# Tuning a nanobody against an Erwinia LprI family protein

The target is a lysozyme inhibitor LprI family protein from an unclassified Erwinia.

Target sequence, possibly a single domain: MKLSFTLLATIGMFFSCNSLASDLNITENSEVLDCISKYGEENAECFSNLNEKTERKLILSFDSKLTQISNFDYEKWWMGSQEQKEDMISSFKKNQNEWKIYRNDYCQIASTAAENTHSYAGSMLSCIINMNKKRIDEINMINP

Starting nanobody, numbered sequentially along the chain: EVQLVESGGGLVQAGGSLRLSCVASGITLSIYLNAWYRQPPGNERDWVATIEPGSTHYADSVKGRFTVSRDNAKNTLYLQMNSLEPEDTATYYCWDLINNIWGQGTLVTVSS

This is the structural model for those sequences.
Amino acid sequence: MKLSFTLLATIGMFFSCNSLASDLNITENSEVLDCISKYGEENAECFSNLNEKTERKLILSFDSKLTQISNFDYEKWWMGSQEQKEDMISSFKKNQNEWKIYRNDYCQIASTAAENTHSYAGSMLSCIINMNKKRIDEINMINP
Amino acid sequence: EVQLVESGGGLVQAGGSLRLSCVASGITLSIYLNAWYRQPPGNERDWVATIEPGSTHYADSVKGRFTVSRDNAKNTLYLQMNSLEPEDTATYYCWDLINNIWGQGTLVTVSS
């Protein structure tokens, strides 16, 4: 009992530590740093392409999950109904819109130290990319 | 229907001035990062100016001659261009980083 509890806690700590170290760098992203190293802090095309790429991945993940839910036979739920499935879809759409607002506000807060510097654009975009990647994982964990 | 539209470009003599406007419709301009870029004929798009919370930044080639500003009530980004030089000839674009939206551009031609 003590050994099993200690082992689970140790495994959880390792994953949490790795996640925590990654989360401490929410305004750092290797693709954005690569853009900066090649084209400078004020580059346009590299940043615009990265932003489009990450937003497209998020949109595709969300749309794919909506399609999965829409095609799911709600009669396989214990007390399932068409209304319950429709409510799931509408709530998910609302949740995604609210999350995008949250993301933008979160990244603005996280980028405060970069305000009034040439690093602000890179800081904001890095945070947006990293937040989108985490959200894609969250979306993938929703199963009808 | 979400778009940025630039205007105010045209033909001007060297030493002249122009004011460019970028009006957003269908979306609110982000208050955190808007920028002007320009594309000289046959070249890549170059950074011109950025407006951020509490600050503005300029390319060395335009510093002291160009001023970026924003009117939130009009949802409009501006670029005031003074002491224009032939090297300023380009199509000027506005960009909103957060929304990742570009305008279609407005042509500025500065003649000798």
């Amino acid at each position: 009992m003590k050994l099993s509890f200690t082992l689970l806690a140790t495994i959880g700590m390792f994953f949490s530590c790795n996640s925590l170290a990654s989360d401490l760098n929410i305004t750092e992203n290797s693709e954005v740093l690569d853009c900066i190293s090649k084209y400078g802090e004020e580059n346009a095309e590299c940043f615009s392409n990265l932003n489009e790429k990450t937003e497209r991945k998020l949109i595709l993940s969300f749309d794919s999950k909506l399609t999965q839910i829409s095609n799911f036979d709600y009669e396989k739920w214990w007390m399932g109904s068409q209304e319950q499935k429709e409510d799931m879809i509408s709530s998910f759409k609302k949740n995604q819109n609210e999350w995008k607002i949250y993301r933008n506000d979160y990244c603005q807060i996280a980028s405060t130290a970069a305000e009034n510097t040439h690093s602000y654009a890179g800081s904001m975009l890095s945070c947006i990319i990293n937040m989108n990647k985490k959200r894609i994982d969250e979306i993938n964990m929703i199963n009808p | 229907e979400v778009q940025l539209v630039e205007s105010g470009g045209g033909l001007v003599q060297a030493g002249g001035s122009l004011r460019l406007s970028c009006v957003a419709s269908g979306i609110t301009l982000s208050i955190y990062l808007n920028a002007w870029y320009r594309q000289p004929p046959g070249n890549e798009r170059d950074w011109v100016a950025t407006i951020e919370p509490g600050s503005t930044h300029y390319a060395d080639s335009v510093k002291g001659r160009f001023t970026v500003s924003r009117d939130n009530a009009k949802n409009t980004l501006y670029l005031q261009m003074n002491s224009l030089e032939p090297e300023d000839t380009a199509t000027y674009y506005c960009w909103d980083l957060i929304n990742n939206i570009w305008g279609q551009g407005t042509l500025v031609t500065v003649s000798s």

All structures and binding effects here come from computational prediction, not measurement.

## Mutant 1

In the starting binder, our first template, changing leucine 97 to methionine and asparagine 100 to glutamine is predicted to impair binding severely. In the template's CDR3, Leu97 touches target Ala121 and Asn100 hydrogen-bonds to target Ser48. Longer side chains may spoil that fit, but the mutant cannot be placed reliably, so this is a guess.

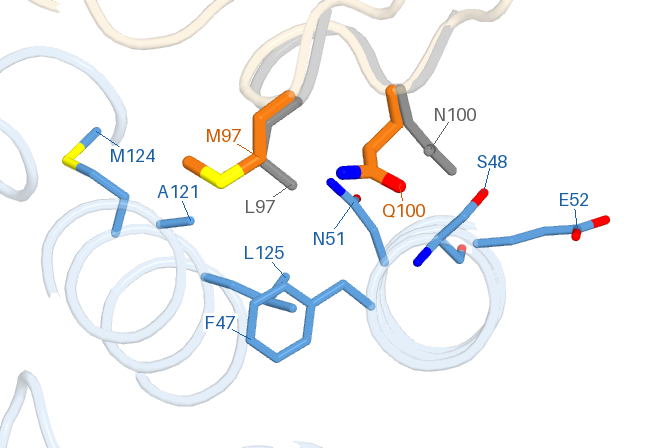
Leucine 97 to methionine and asparagine 100 to glutamine, overlaid on the template's pose, with old side chains gray, new ones orange and target residues, including Ser48 and Ala121, blue. Only one of the repeated predictions is pictured each time, with dashes for its possible hydrogen bonds; the discussion ignores those that don't recur across predictions.

## Mutant 2

According to the model, changing leucine 33 to alanine and isoleucine 98 to threonine likely diminishes binding greatly. Binder Leu33 rests against target Tyr120 and Ala121, and binder Ile98 against target Met124. Both replacements remove hydrophobic surface, a plausible cause, though no dependable pose emerges.

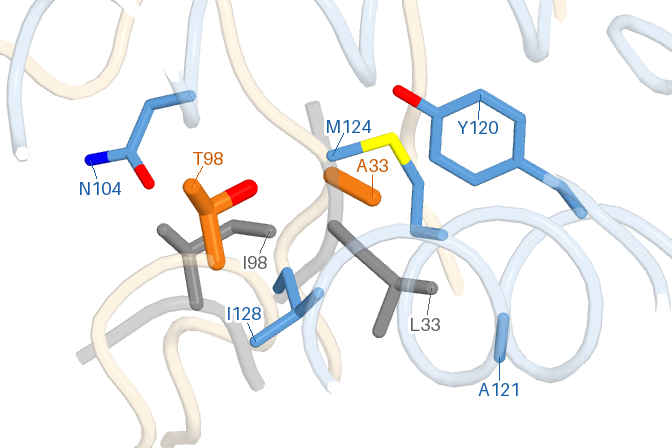
Leucine 33 to alanine and isoleucine 98 to threonine, with target Tyr120, Ala121 and Met124.

## Mutant 3

With tyrosine 32 changed to tryptophan and leucine 97 to tyrosine, predicted engagement wanes sharply. The template's Tyr32 lies against target Gln108 and Tyr120, and its Leu97 against Ala121. Bigger rings may not fit there, but the mutant's placement is too uncertain to tell.

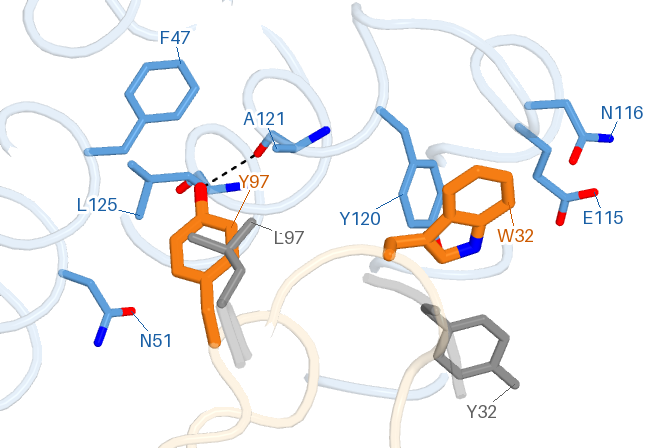
Tyrosine 32 to tryptophan and leucine 97 to tyrosine, with target Asn51, Tyr120 and Ala121.

## Mutant 4

Changing leucine 33 to proline and leucine 97 to lysine is expected to make the nanobody bind far worse. Both leucines touch target Ala121. With no trustworthy pose, we can only suspect that proline distorts CDR1 or that lysine buries a charge.

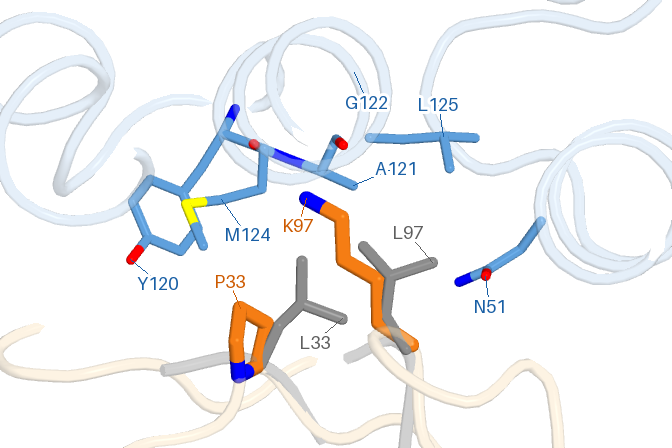
Leucine 33 to proline and leucine 97 to lysine, overlaid on the template's pose, with target Tyr120 and Ala121.

## Mutant 5

Introduced together into CDR2, glutamate 52 to glycine and glycine 54 to arginine greatly improve predicted binding. Binder Glu52 leans on target Tyr120, whereas glycine hardly reaches it. Position 54 goes from grazing target Asn116 to forming a salt bridge with Glu115.

Binder Tyr32 also gains contact with target Asp105 and a backbone hydrogen bond to Tyr120, and binder Pro53 meets target Gln108, although binder Ser55 loses its bond to target Asn116. Less crowding, a better charge match or both could be responsible. This becomes the template.

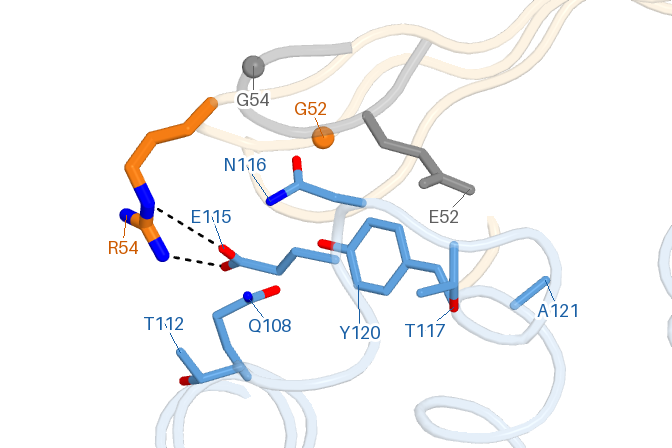
Glutamate 52 to glycine and glycine 54 to arginine, with target Glu115, Asn116 and Tyr120.

## Mutant 6

The model suggests that changing leucine 33 to phenylalanine and asparagine 100 to serine likely weakens binding drastically. Binder Phe33 keeps leucine's partners, while the shorter Ser100 still touches target Asn51 but loses the hydrogen bonds to Ser48. That loss is a reasonable suspect, though phenylalanine's bulk may contribute.

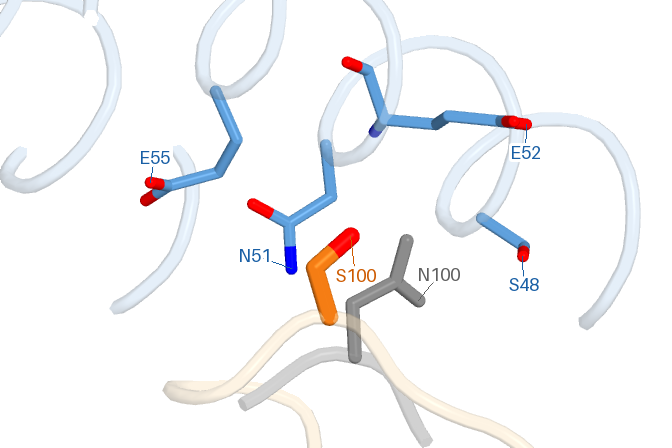
Asparagine 100 to serine, with target Ser48 and Asn51.

## Mutant 7

Modelled engagement falls steeply on changing glycine 52 to proline and proline 53 to alanine. Binder Pro52 now presses on target Tyr120, but binder Ala53 gives up target Gln108, and binder Ser55 loses its bond to the target's Glu115 backbone. Moving the rigid proline probably reshapes CDR2.

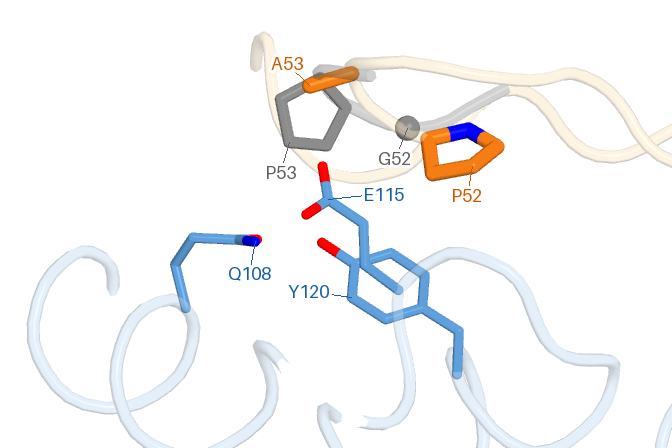
Glycine 52 to proline and proline 53 to alanine, with target Gln108, Glu115 and Tyr120.

## Mutant 8

Changing leucine 33 to glutamine and asparagine 100 to tyrosine makes for a far worse predicted binder. Its Tyr100 reaches target Phe47 and Leu125 but no longer hydrogen-bonds to Ser48. Binder Gln33 loses target Ala121, and binder Tyr32 its bonds to target Asp105 and Tyr120. The added hydrophobic contact apparently cannot compensate.

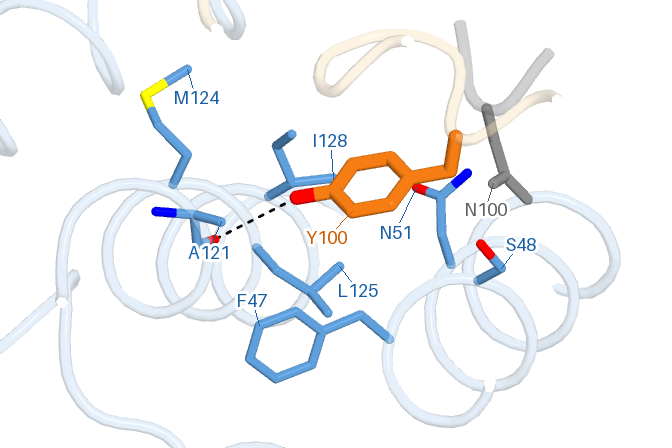
Asparagine 100 to tyrosine, with target Phe47, Ser48 and Leu125.

## Mutant 9

Introduced alone, histidine 57 to asparagine improves predicted binding. Binder His57 hydrogen-bonds to the target's Glu115 backbone and sits against Asn116 and Thr117, whereas asparagine only brushes that loop. The contacts do not explain the gain. Asn57 joins the template.

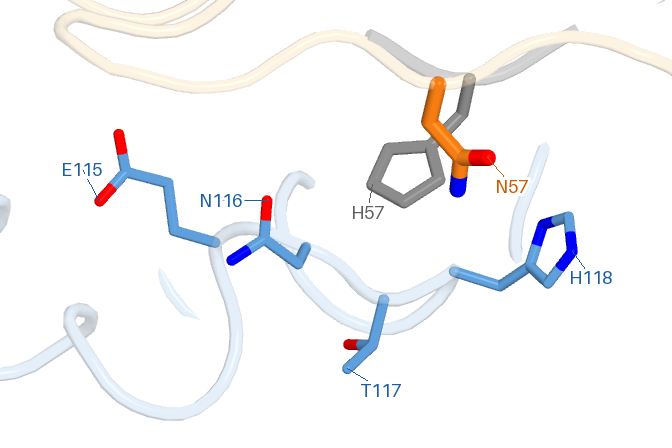
Histidine 57 to asparagine, with target Glu115 through His118.

## Mutant 10

Going by the model, glycine 52 to asparagine likely diminishes binding. Asparagine adds a hydrogen bond to the target's Glu115 backbone and closer contact with Tyr120, but binder Pro53 leaves target Gln108 and binder Tyr32 loses its packing against target Asp105. A side chain here seems to displace its neighbours.

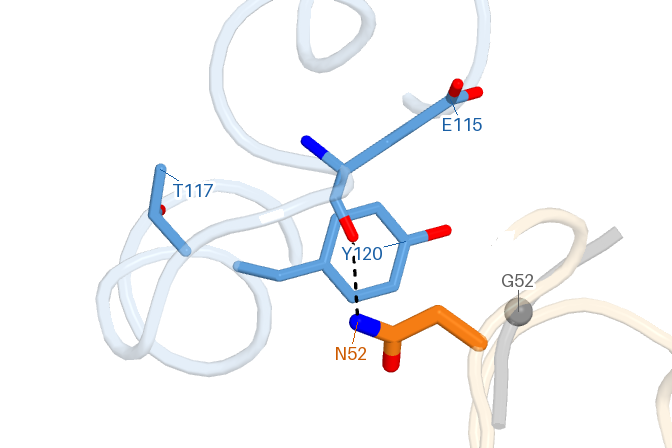
Glycine 52 to asparagine, with target Glu115, Thr117 and Tyr120.

## Mutant 11

With proline 53 changed to isoleucine and serine 55 to alanine, predicted engagement stays about the same. Binder Ile53 preserves the contact with target Gln108. Binder Ala55 loses serine's hydrogen bond but nestles against target Glu115 and Asn116. Neither the ring nor the hydroxyl looks essential, and the template is unchanged.

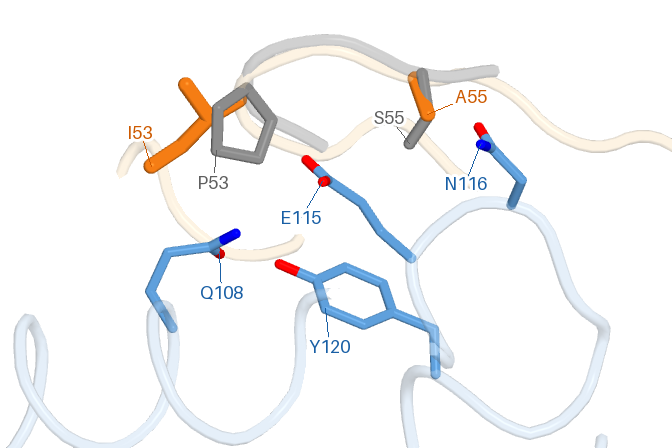
Proline 53 to isoleucine and serine 55 to alanine, with target Gln108, Glu115 and Asn116.

## Mutant 12

Changing threonine 50 to histidine and serine 55 to glycine is predicted to make the nanobody bind better. Its Thr50 scarcely reaches the target, whereas His50 meets target Tyr120 and hydrogen-bonds to the Glu115 backbone. Binder Gly55 and Thr56 bond through their backbones to target Glu115 and Asn116, respectively.

A closer loop-to-loop fit may outweigh the loss of binder Arg54's salt bridge. Both replacements enter the template.

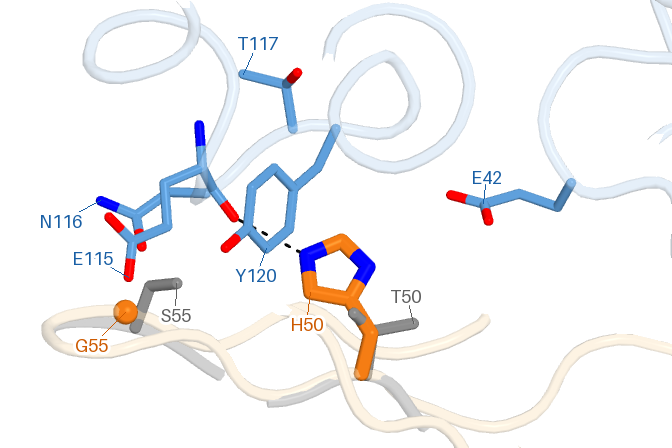
Threonine 50 to histidine and serine 55 to glycine, with target Glu115, Asn116 and Tyr120.

## Mutant 13

In this template, glycine 55 to glutamate and isoleucine 98 to methionine severely impair computed binding. Binder Met98 keeps target Asn104 and adds Met124 and Ile128. However, binder residues 54 to 56 lose their backbone bonds to target Glu115 and Asn116, even as the salt bridge returns. An acidic side chain near target Glu115 may unsettle CDR2, though methionine could share the blame.

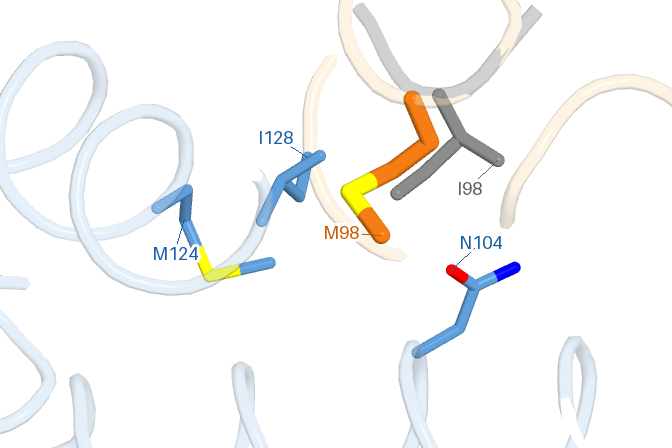
Isoleucine 98 to methionine, with target Asn104, Met124 and Ile128.

## Mutant 14

By the model's account, changing tyrosine 32 to methionine and asparagine 100 to tryptophan likely reduces binding greatly. Binder Tyr32 touches target Asn104, Gln108 and Met124 and hydrogen-bonds to Asp105, while methionine merely skims Gln108. Binder Trp100 reaches target Phe47 and Leu125 but forfeits the Ser48 bonds. The nanobody shifts, perhaps because both anchors are gone.

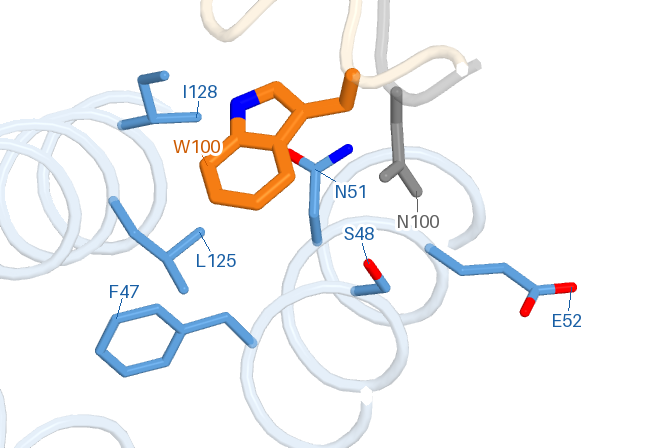
Asparagine 100 to tryptophan, with target Phe47, Ser48 and Leu125.

## Mutant 15

On changing leucine 33 to aspartate and glycine 52 to arginine, predicted engagement drops heavily. Binder Asp33 loses target Ala121. Binder Arg52 bonds to the target's Thr117 backbone, but the pose moves and binder His50 loses its bond to target Glu115. Charge at a hydrophobic site and bulk at a tight one are both plausible causes.

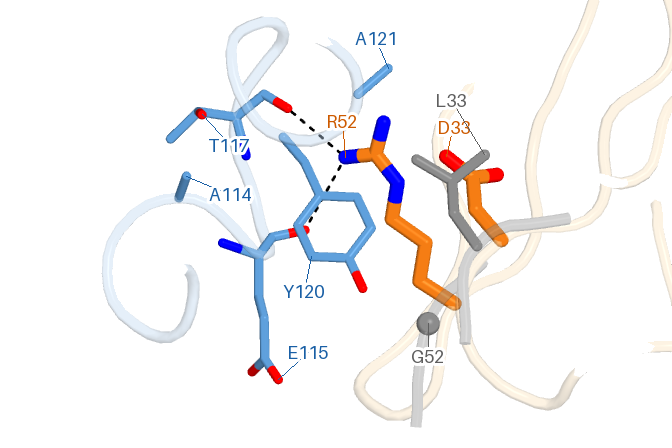
Leucine 33 to aspartate and glycine 52 to arginine, with target Thr117, Tyr120 and Ala121.

## What this target wants

The best design is mutant 12, predicted to bind far better than the start, with a confidently modelled interface. It carries His50, Gly52, Arg54, Gly55 and Asn57, all in CDR2.

Final sequence: EVQLVESGGGLVQAGGSLRLSCVASGITLSIYLNAWYRQPPGNERDWVAHIGPRGTNYADSVKGRFTVSRDNAKNTLYLQMNSLEPEDTATYYCWDLINNIWGQGTLVTVSS

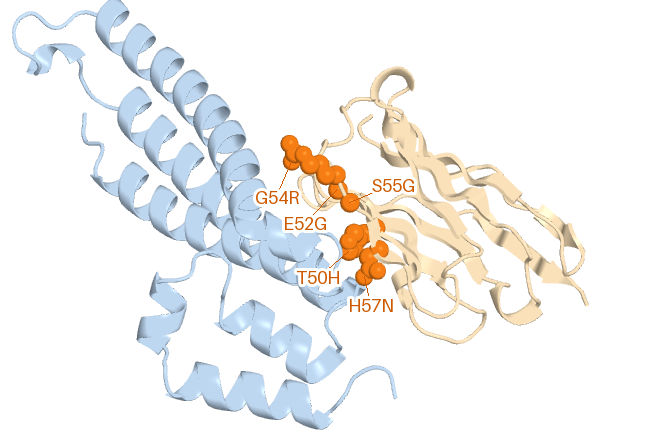
The final complex, with the target pale blue, the binder pale orange and side chains that differ from the start as orange spheres.

The predictions favor a CDR2 that hugs the target's Glu115 to Tyr120 stretch through backbone hydrogen bonds: histidine at binder position 50, no side chain at 52, a small residue at 55 and asparagine over histidine at 57. Binder Arg54 may suit the acidic surroundings, although its salt bridge appears dispensable.

Elsewhere they favor keeping the binder's aromatic, hydrogen-bonding Tyr32 by target Asp105, aliphatic Leu33 and Leu97 over target Ala121, Ile98 by target Asn104, and Asn100's short amide at target Ser48. Those positions change only in pairs, so their individual roles are inferred. The framework's Tyr37, Trp47 and Trp102 cover the target's Glu42 to Ser48 region and remain untested.

The predictions argue against polar or charged residues in place of those leucines, glutamate in CDR2 near target Glu115, and extra bulk that gains contact at the cost of existing hydrogen bonds.